# Side-chain substitutions in a minibinder against a bacterial cyclase

The site on this bacterial cyclase posed a problem of mixed chemistry. Its β-strands set acidic side chains and histidines beside tryptophan and valine, so a binder had to cover nonpolar surface without stranding the neighbouring polar groups.

Target sequence: MIANLVAVAIRASREVVIEAPPEVIVEALADMDAVPSWSSVHKRVEVVDTYSDGRPHHVKVTIKVAGIVDTELLEYHWGPDWVVWDAAKTAQQHGQHGEYNLRREDNDKTRVRFTLTVEPSAPLPAFWVNIARKKILHAATEGLRKQVVGRRRFTSG

Starting minibinder, 74 residues: DEELIARLKALAKEKGLNFFYSYPINGVRIFNPAVRFFYDIDAKELEISVPYGKTVTAEQQAIFDKILEIAKAA

Predicted starting complex, target first:
Amino acid sequence: MIANLVAVAIRASREVVIEAPPEVIVEALADMDAVPSWSSVHKRVEVVDTYSDGRPHHVKVTIKVAGIVDTELLEYHWGPDWVVWDAAKTAQQHGQHGEYNLRREDNDKTRVRFTLTVEPSAPLPAFWVNIARKKILHAATEGLRKQVVGRRRFTSG
Amino acid sequence: DEELIARLKALAKEKGLNFFYSYPINGVRIFNPAVRFFYDIDAKELEISVPYGKTVTAEQQAIFDKILEIAKAA
């Protein structure tokens, strides 16, 4: 059997405390046009369609991580303090599920948990997976925190 | 797992809730703005989440119990 080794799903998870309430963070996540500016792994992001309340529903993204490029169609689902997405199959992956789960700690602080699960279409070297995990986790947590904190500085006045 | 997923979808429709099956995590979401149920088929674990400052209602608890009943029967 040569064509398709069973690949172990790659899982990544990290928490960050962001100095903002959950609703501000969800709005930053919904601002898809801004994602390439704060996420180093996103080259292009395009909202394909929206729910009736204006939240993104299908989003096309181009990801570049450690030399691998993938263009994905994501389907988003939104709550007041959570966001999830699934990716359609591509040449690089059989599936992807991502989440942000937000827990308010006080009026101006939120504990943010990012979780990502990817089933690659082929086995990947462990060193590459470790590099990619670190880049993805940094972008998803510290990248988001910097965007949210910077955005609040300009909008609170 | 097709029969379980179909029964959970039917329950969500009966209760007027949104339904979404997620791959590769093999999980079922049943939700609206007030509540999220997530059943992890592989782990056989059900979670309920409600917005900050809210508590689980009797109706939401009944839905939680029904999801478990369906999942246990599978």

Binding was never measured, and every structure and outcome described here was a computed prediction. Each step was compared with the parent sequence, meaning the best design up to that point.

## The binder's first strand and adjoining loop

In step 1, introducing Phe20Asn into the binder decreased its predicted affinity. Phe20, on the first strand, had rested against target His77 and Asp86. Asparagine may have been too short to cover them, although the variant could not be placed on the target with confidence.

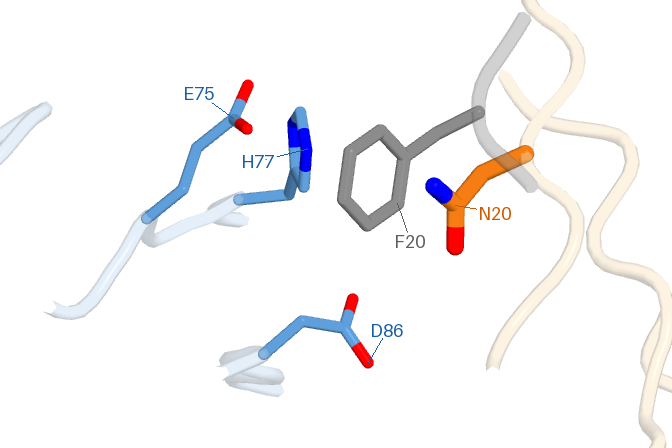
Phe20Asn beside target Glu75, His77 and Asp86, with the old side chain in gray, the new one in orange and target residues in blue. Dashes in these pictures mark polar contacts in a single prediction; the description keeps to bonds found in a majority of the models.

In step 2, the Pro24His form was predicted to perform worse than the parent sequence. The loop proline had lain against target Gly95, Gln96, Thr117 and Glu119. No reliable binding mode emerged for histidine, which was bulkier and probably left the loop less constrained.

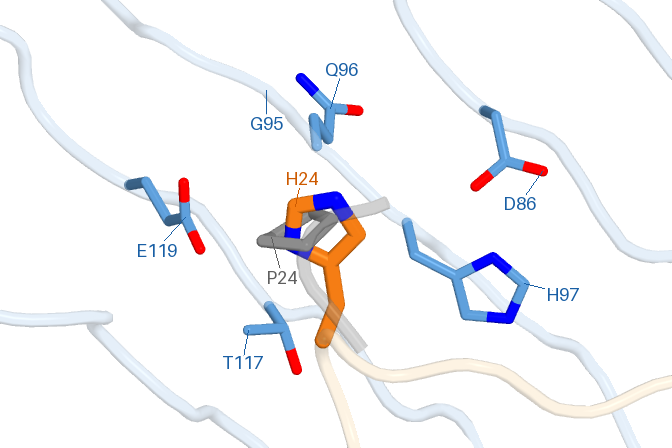
Pro24His with target Gly95, Gln96, His97, Thr117 and Glu119.

Ser22Arg, in step 3, left the design a weaker predicted binder. On the first strand, Ser22 had hydrogen-bonded to target Asp86 and touched His97. Arginine could in principle pair with the aspartate, but its placement was uncertain, and it may have lacked room.

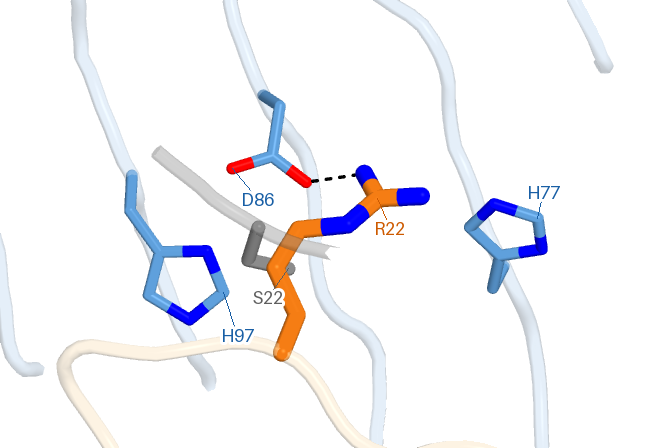
Ser22Arg with target His77, Asp86 and His97.

In step 4, introducing Phe20His/Ile25Leu lowered the computed affinity. The pair altered both the ring over target His77 and Asp86 and the loop residue against target His97 and Thr117. The resulting complex was poorly defined, and neither substitution could be blamed separately.

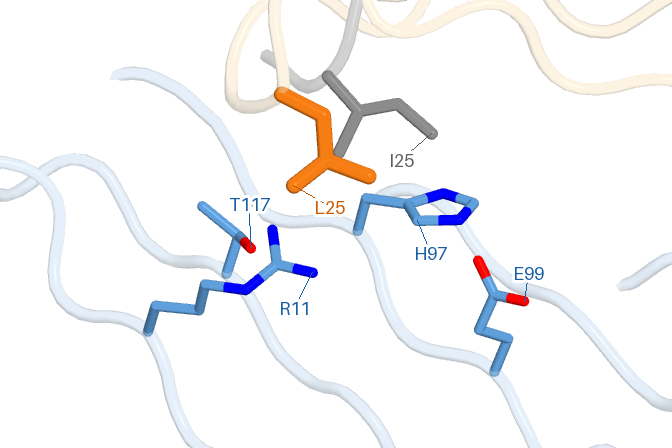
Ile25Leu with target His97, Glu99 and Thr117.

## Across the binder's sheet and loops

The Arg36Trp form of step 5 fared worse in the prediction than the parent sequence. From the third strand, Arg36 had lain along target Trp82 and hydrogen-bonded to Asn101. The new contacts were unresolved, but a rigid indole plausibly could not match arginine's flexible stem and polar tip.

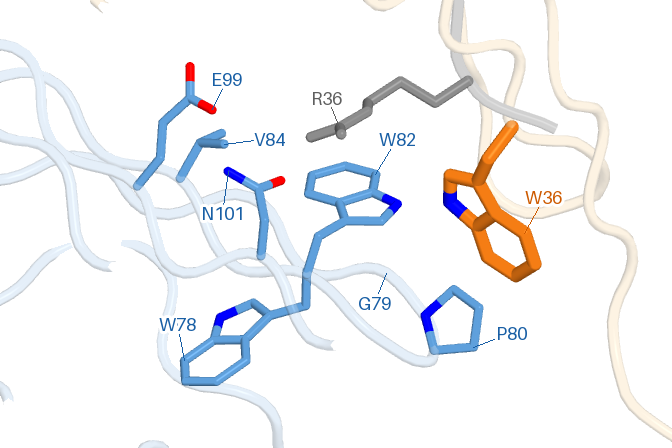
Arg36Trp with target Trp78, Pro80, Trp82 and Asn101.

In step 6, Pro24Lys/Phe31Leu weakened modelled binding. It removed the proline beside target Gly95 and Gln96, along with the second-strand ring that met target His77 and Trp82. No dependable arrangement was found, and either loss could have been responsible.

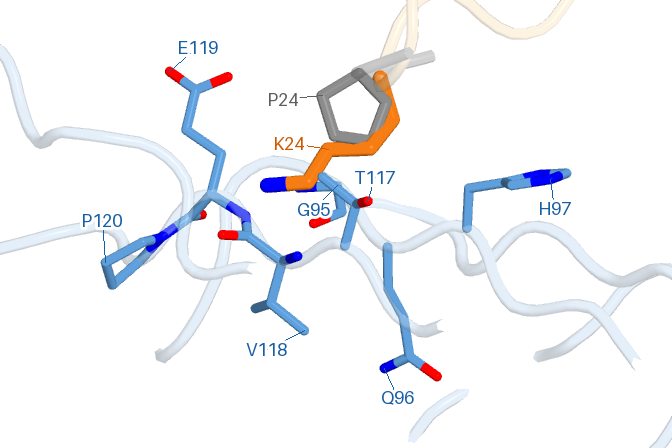
Pro24Lys, overlaid on the parent's pose, with target Gly95, Gln96, Thr117 and Glu119.

Introducing Tyr52Asp in step 7 reduced the expected affinity. Tyr52, in a binder loop, had leaned on target Arg104. Aspartate offered a complementary charge yet yielded no well-defined complex, suggesting that the broad ring mattered more than charge pairing.

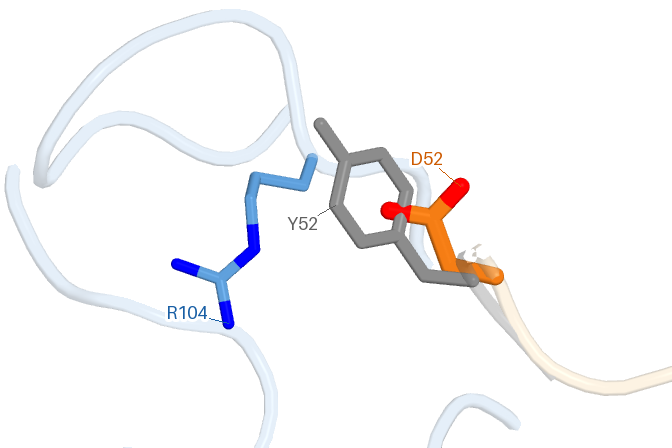
Tyr52Asp with target Arg104.

In step 8, the Tyr52Arg form was computed to bind less well than the parent sequence. Its position remained uncertain, but it gave up the same ring and may have brought like charges together at target Arg104.

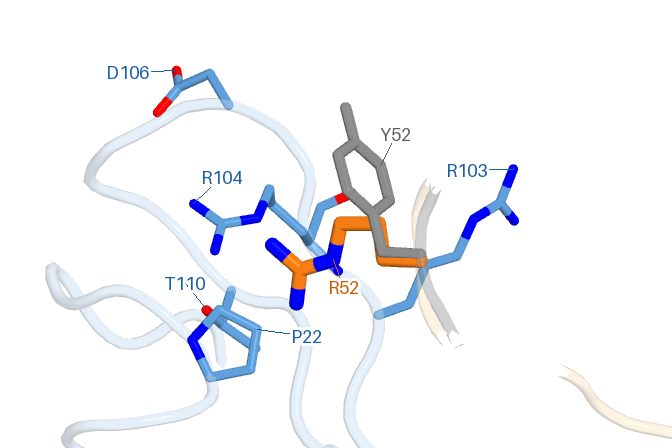
Tyr52Arg, overlaid on the parent's pose, with target Arg103, Arg104 and Asp106.

## The surface around target Asp86

Ser22Lys/Pro24Ser, in step 9, made for a weaker binder in the model. The hydroxyl bonded to target Asp86 and the proline against Gly95 and Gln96 were replaced together, and no trustworthy pose resulted. Crowding by lysine and a looser loop were both possible causes.

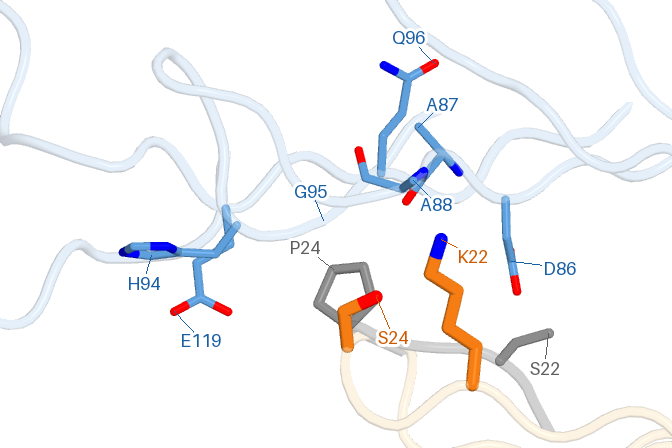
Ser22Lys/Pro24Ser, overlaid on the parent's pose, with target Asp86, His94, Gly95 and Gln96.

In step 10, introducing Ser22Glu decreased predicted affinity. Glutamate could not be located reliably, but it would have put an acid near target Asp86, the serine's former partner. Since side chains of either charge had fared poorly here, excess size seemed the likelier shared problem.

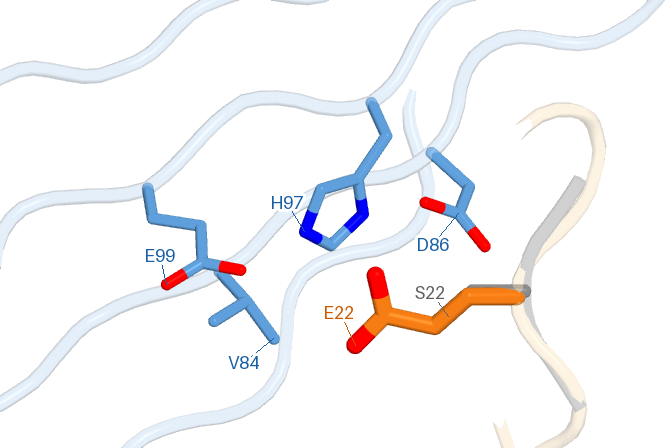
Ser22Glu, overlaid on the parent's pose, with target Val84, Asp86, His97 and Glu99.

The Phe20Gln form of step 11 was predicted to outperform the parent sequence, until then still the starting design. Glutamine kept the contact with target His77 and hydrogen-bonded to Asp86, which phenylalanine had only touched. Binder Pro24 also gained contact with target Val118. One methylene longer than asparagine, glutamine may have had the reach that the shorter amide lacked. It was carried forward.

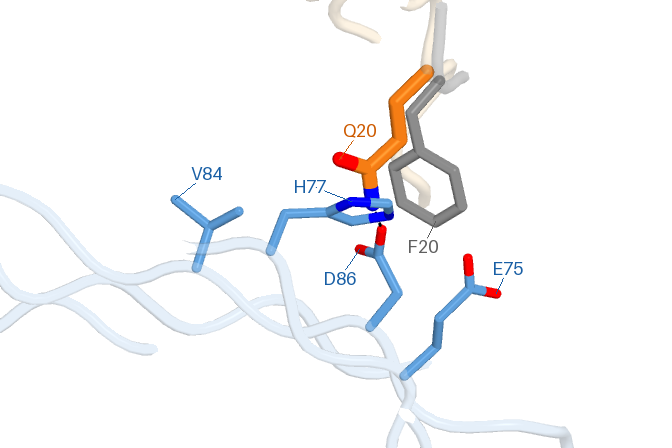
Phe20Gln with target Glu75, His77, Val84 and Asp86.

## The binder's second strand

In step 12, Arg29Lys left the design a far weaker predicted binder. Arg29 had formed a salt bridge with target Glu99. Lysine preserved the charge but gave no convincing complex, so the reach or flat, hydrogen-bonding end of arginine probably mattered. Arg29 stayed.

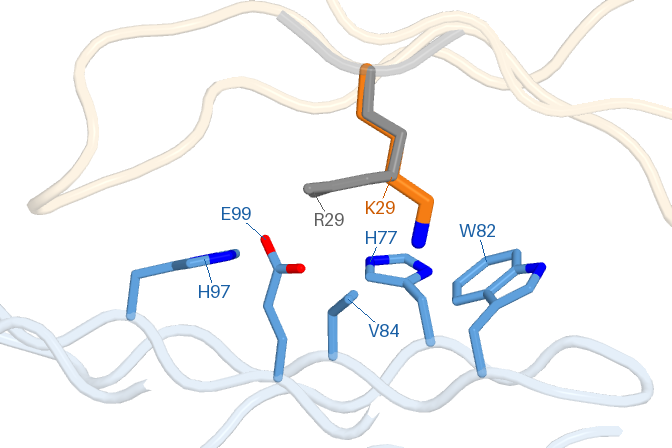
Arg29Lys, overlaid on the parent's pose, with target Trp82, Val84, His97 and Glu99.

Introducing Phe31Tyr in step 13 increased the computed affinity. The ring still sat against target His77 and Trp82, and a hydrogen bond to His77 appeared, while binder Pro24 lost its contact with target Val118. The hydroxyl apparently supplied a polar partner without sacrificing aromatic packing. This variant became the parent sequence.

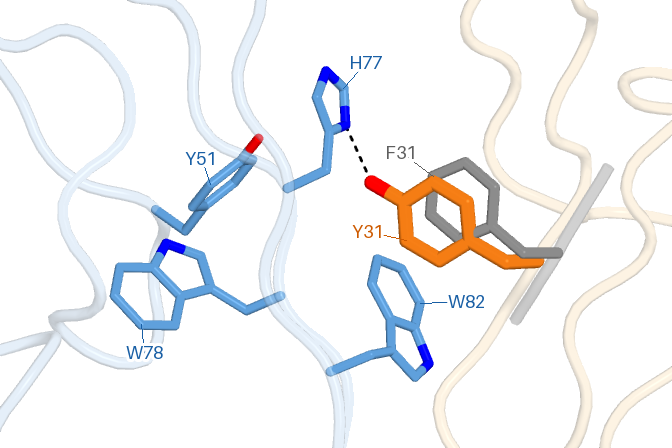
Phe31Tyr with target Tyr51, His77, Trp78 and Trp82.

In step 14, the Tyr31Met form performed far worse in the model than the parent sequence. Methionine had neither the ring that met target His77 and Trp82 nor the hydroxyl, and its contacts could not be assigned. Hydrophobicity alone seemed insufficient, and Tyr31 was retained.

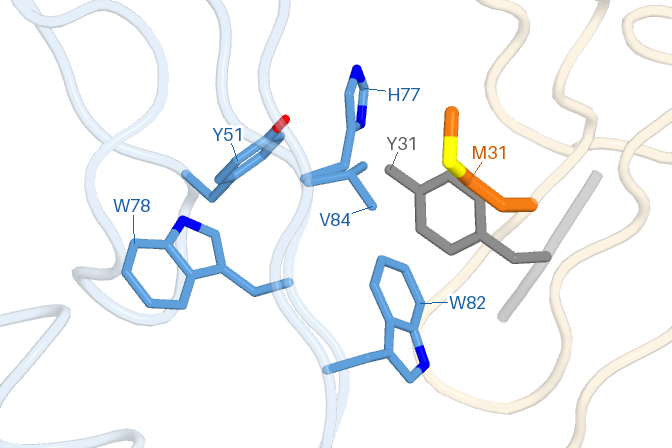
Tyr31Met with target His77, Trp78, Trp82 and Val84.

## Around target Glu119 and Glu99

Gln20Phe/Tyr23Arg, in step 15, left the design a stronger predicted binder. In the loop, Tyr23 had touched target His94, Gly95 and Glu119 and hydrogen-bonded to that glutamate. Arg23 instead formed a salt bridge with Glu119 and a hydrogen bond to the His94 backbone. The restored Phe20 gave up the hydrogen bond to target Asp86 but covered His77, Val84 and Asp86.

Elsewhere, binder Pro24 exchanged target Thr117 and Glu119 for His97, and binder Arg29 lost contact with target Trp82. Because glutamine had earlier ranked above phenylalanine, the new charge pair was a plausible source of the gain, but no variant isolated it. Both substitutions were kept.

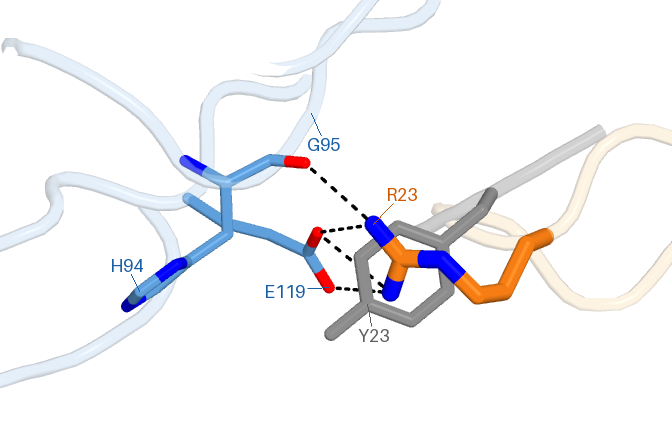
Tyr23Arg with target His94, Gly95 and Glu119.

In step 16, introducing Arg29Tyr raised the predicted affinity. Tyrosine maintained the contact with target Val84, replaced the Glu99 salt bridge with a hydrogen bond, and both touched and hydrogen-bonded to His97. Taken with the lysine result, this suggested that a planar hydrogen-bonding group counted for more than positive charge. Tyr29 was adopted.

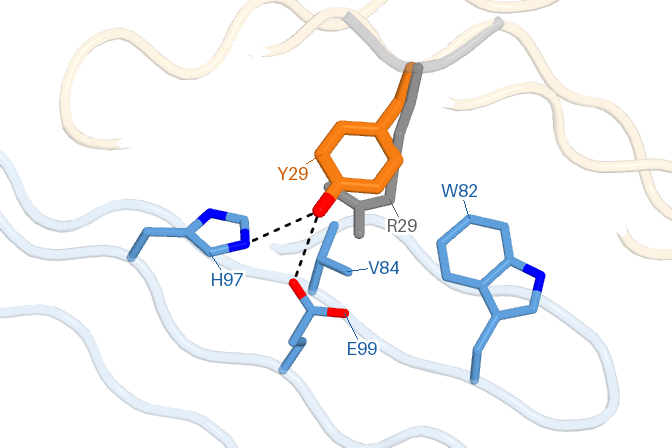
Arg29Tyr with target Trp82, Val84, His97 and Glu99.

## The whole interface

The best design carried Tyr23Arg/Arg29Tyr/Phe31Tyr, with position 20 back at phenylalanine, and its predicted binding was far better than that of the start.

Final sequence: DEELIARLKALAKEKGLNFFYSRPINGVYIYNPAVRFFYDIDAKELEISVPYGKTVTAEQQAIFDKILEIAKAA

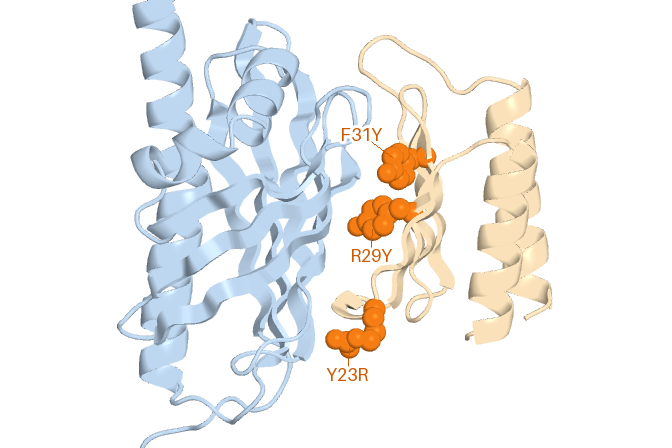
The final complex, with the target in pale blue, the binder in pale orange and side chains that differ from the start as orange spheres.

The predictions favored binder side chains that combined packing with polar bonding: tyrosine at 29 against target Val84, His97 and Glu99, tyrosine at 31 against His77 and Trp82, and arginine at 36 against Trp82 and Asn101. Binder position 20 accepted glutamine or phenylalanine over target His77 and Asp86. Arginine at 23 appeared to suit target Glu119, though it was tested only in a pair.

They also favored keeping the binder's small Ser22, finally bonded to target Asp86 and His97, its rigid Pro24 beside Gly95 and Gln96, and its aromatic Tyr52 against Arg104. Binder Ile25 supplied nonpolar contact with target His97 and Thr117 but was never varied alone. The computed results argued against long charged residues at 22, asparagine at 20, replacing Pro24, tryptophan at 36 and either charge at 52, and most strongly against lysine at 29 and methionine at 31.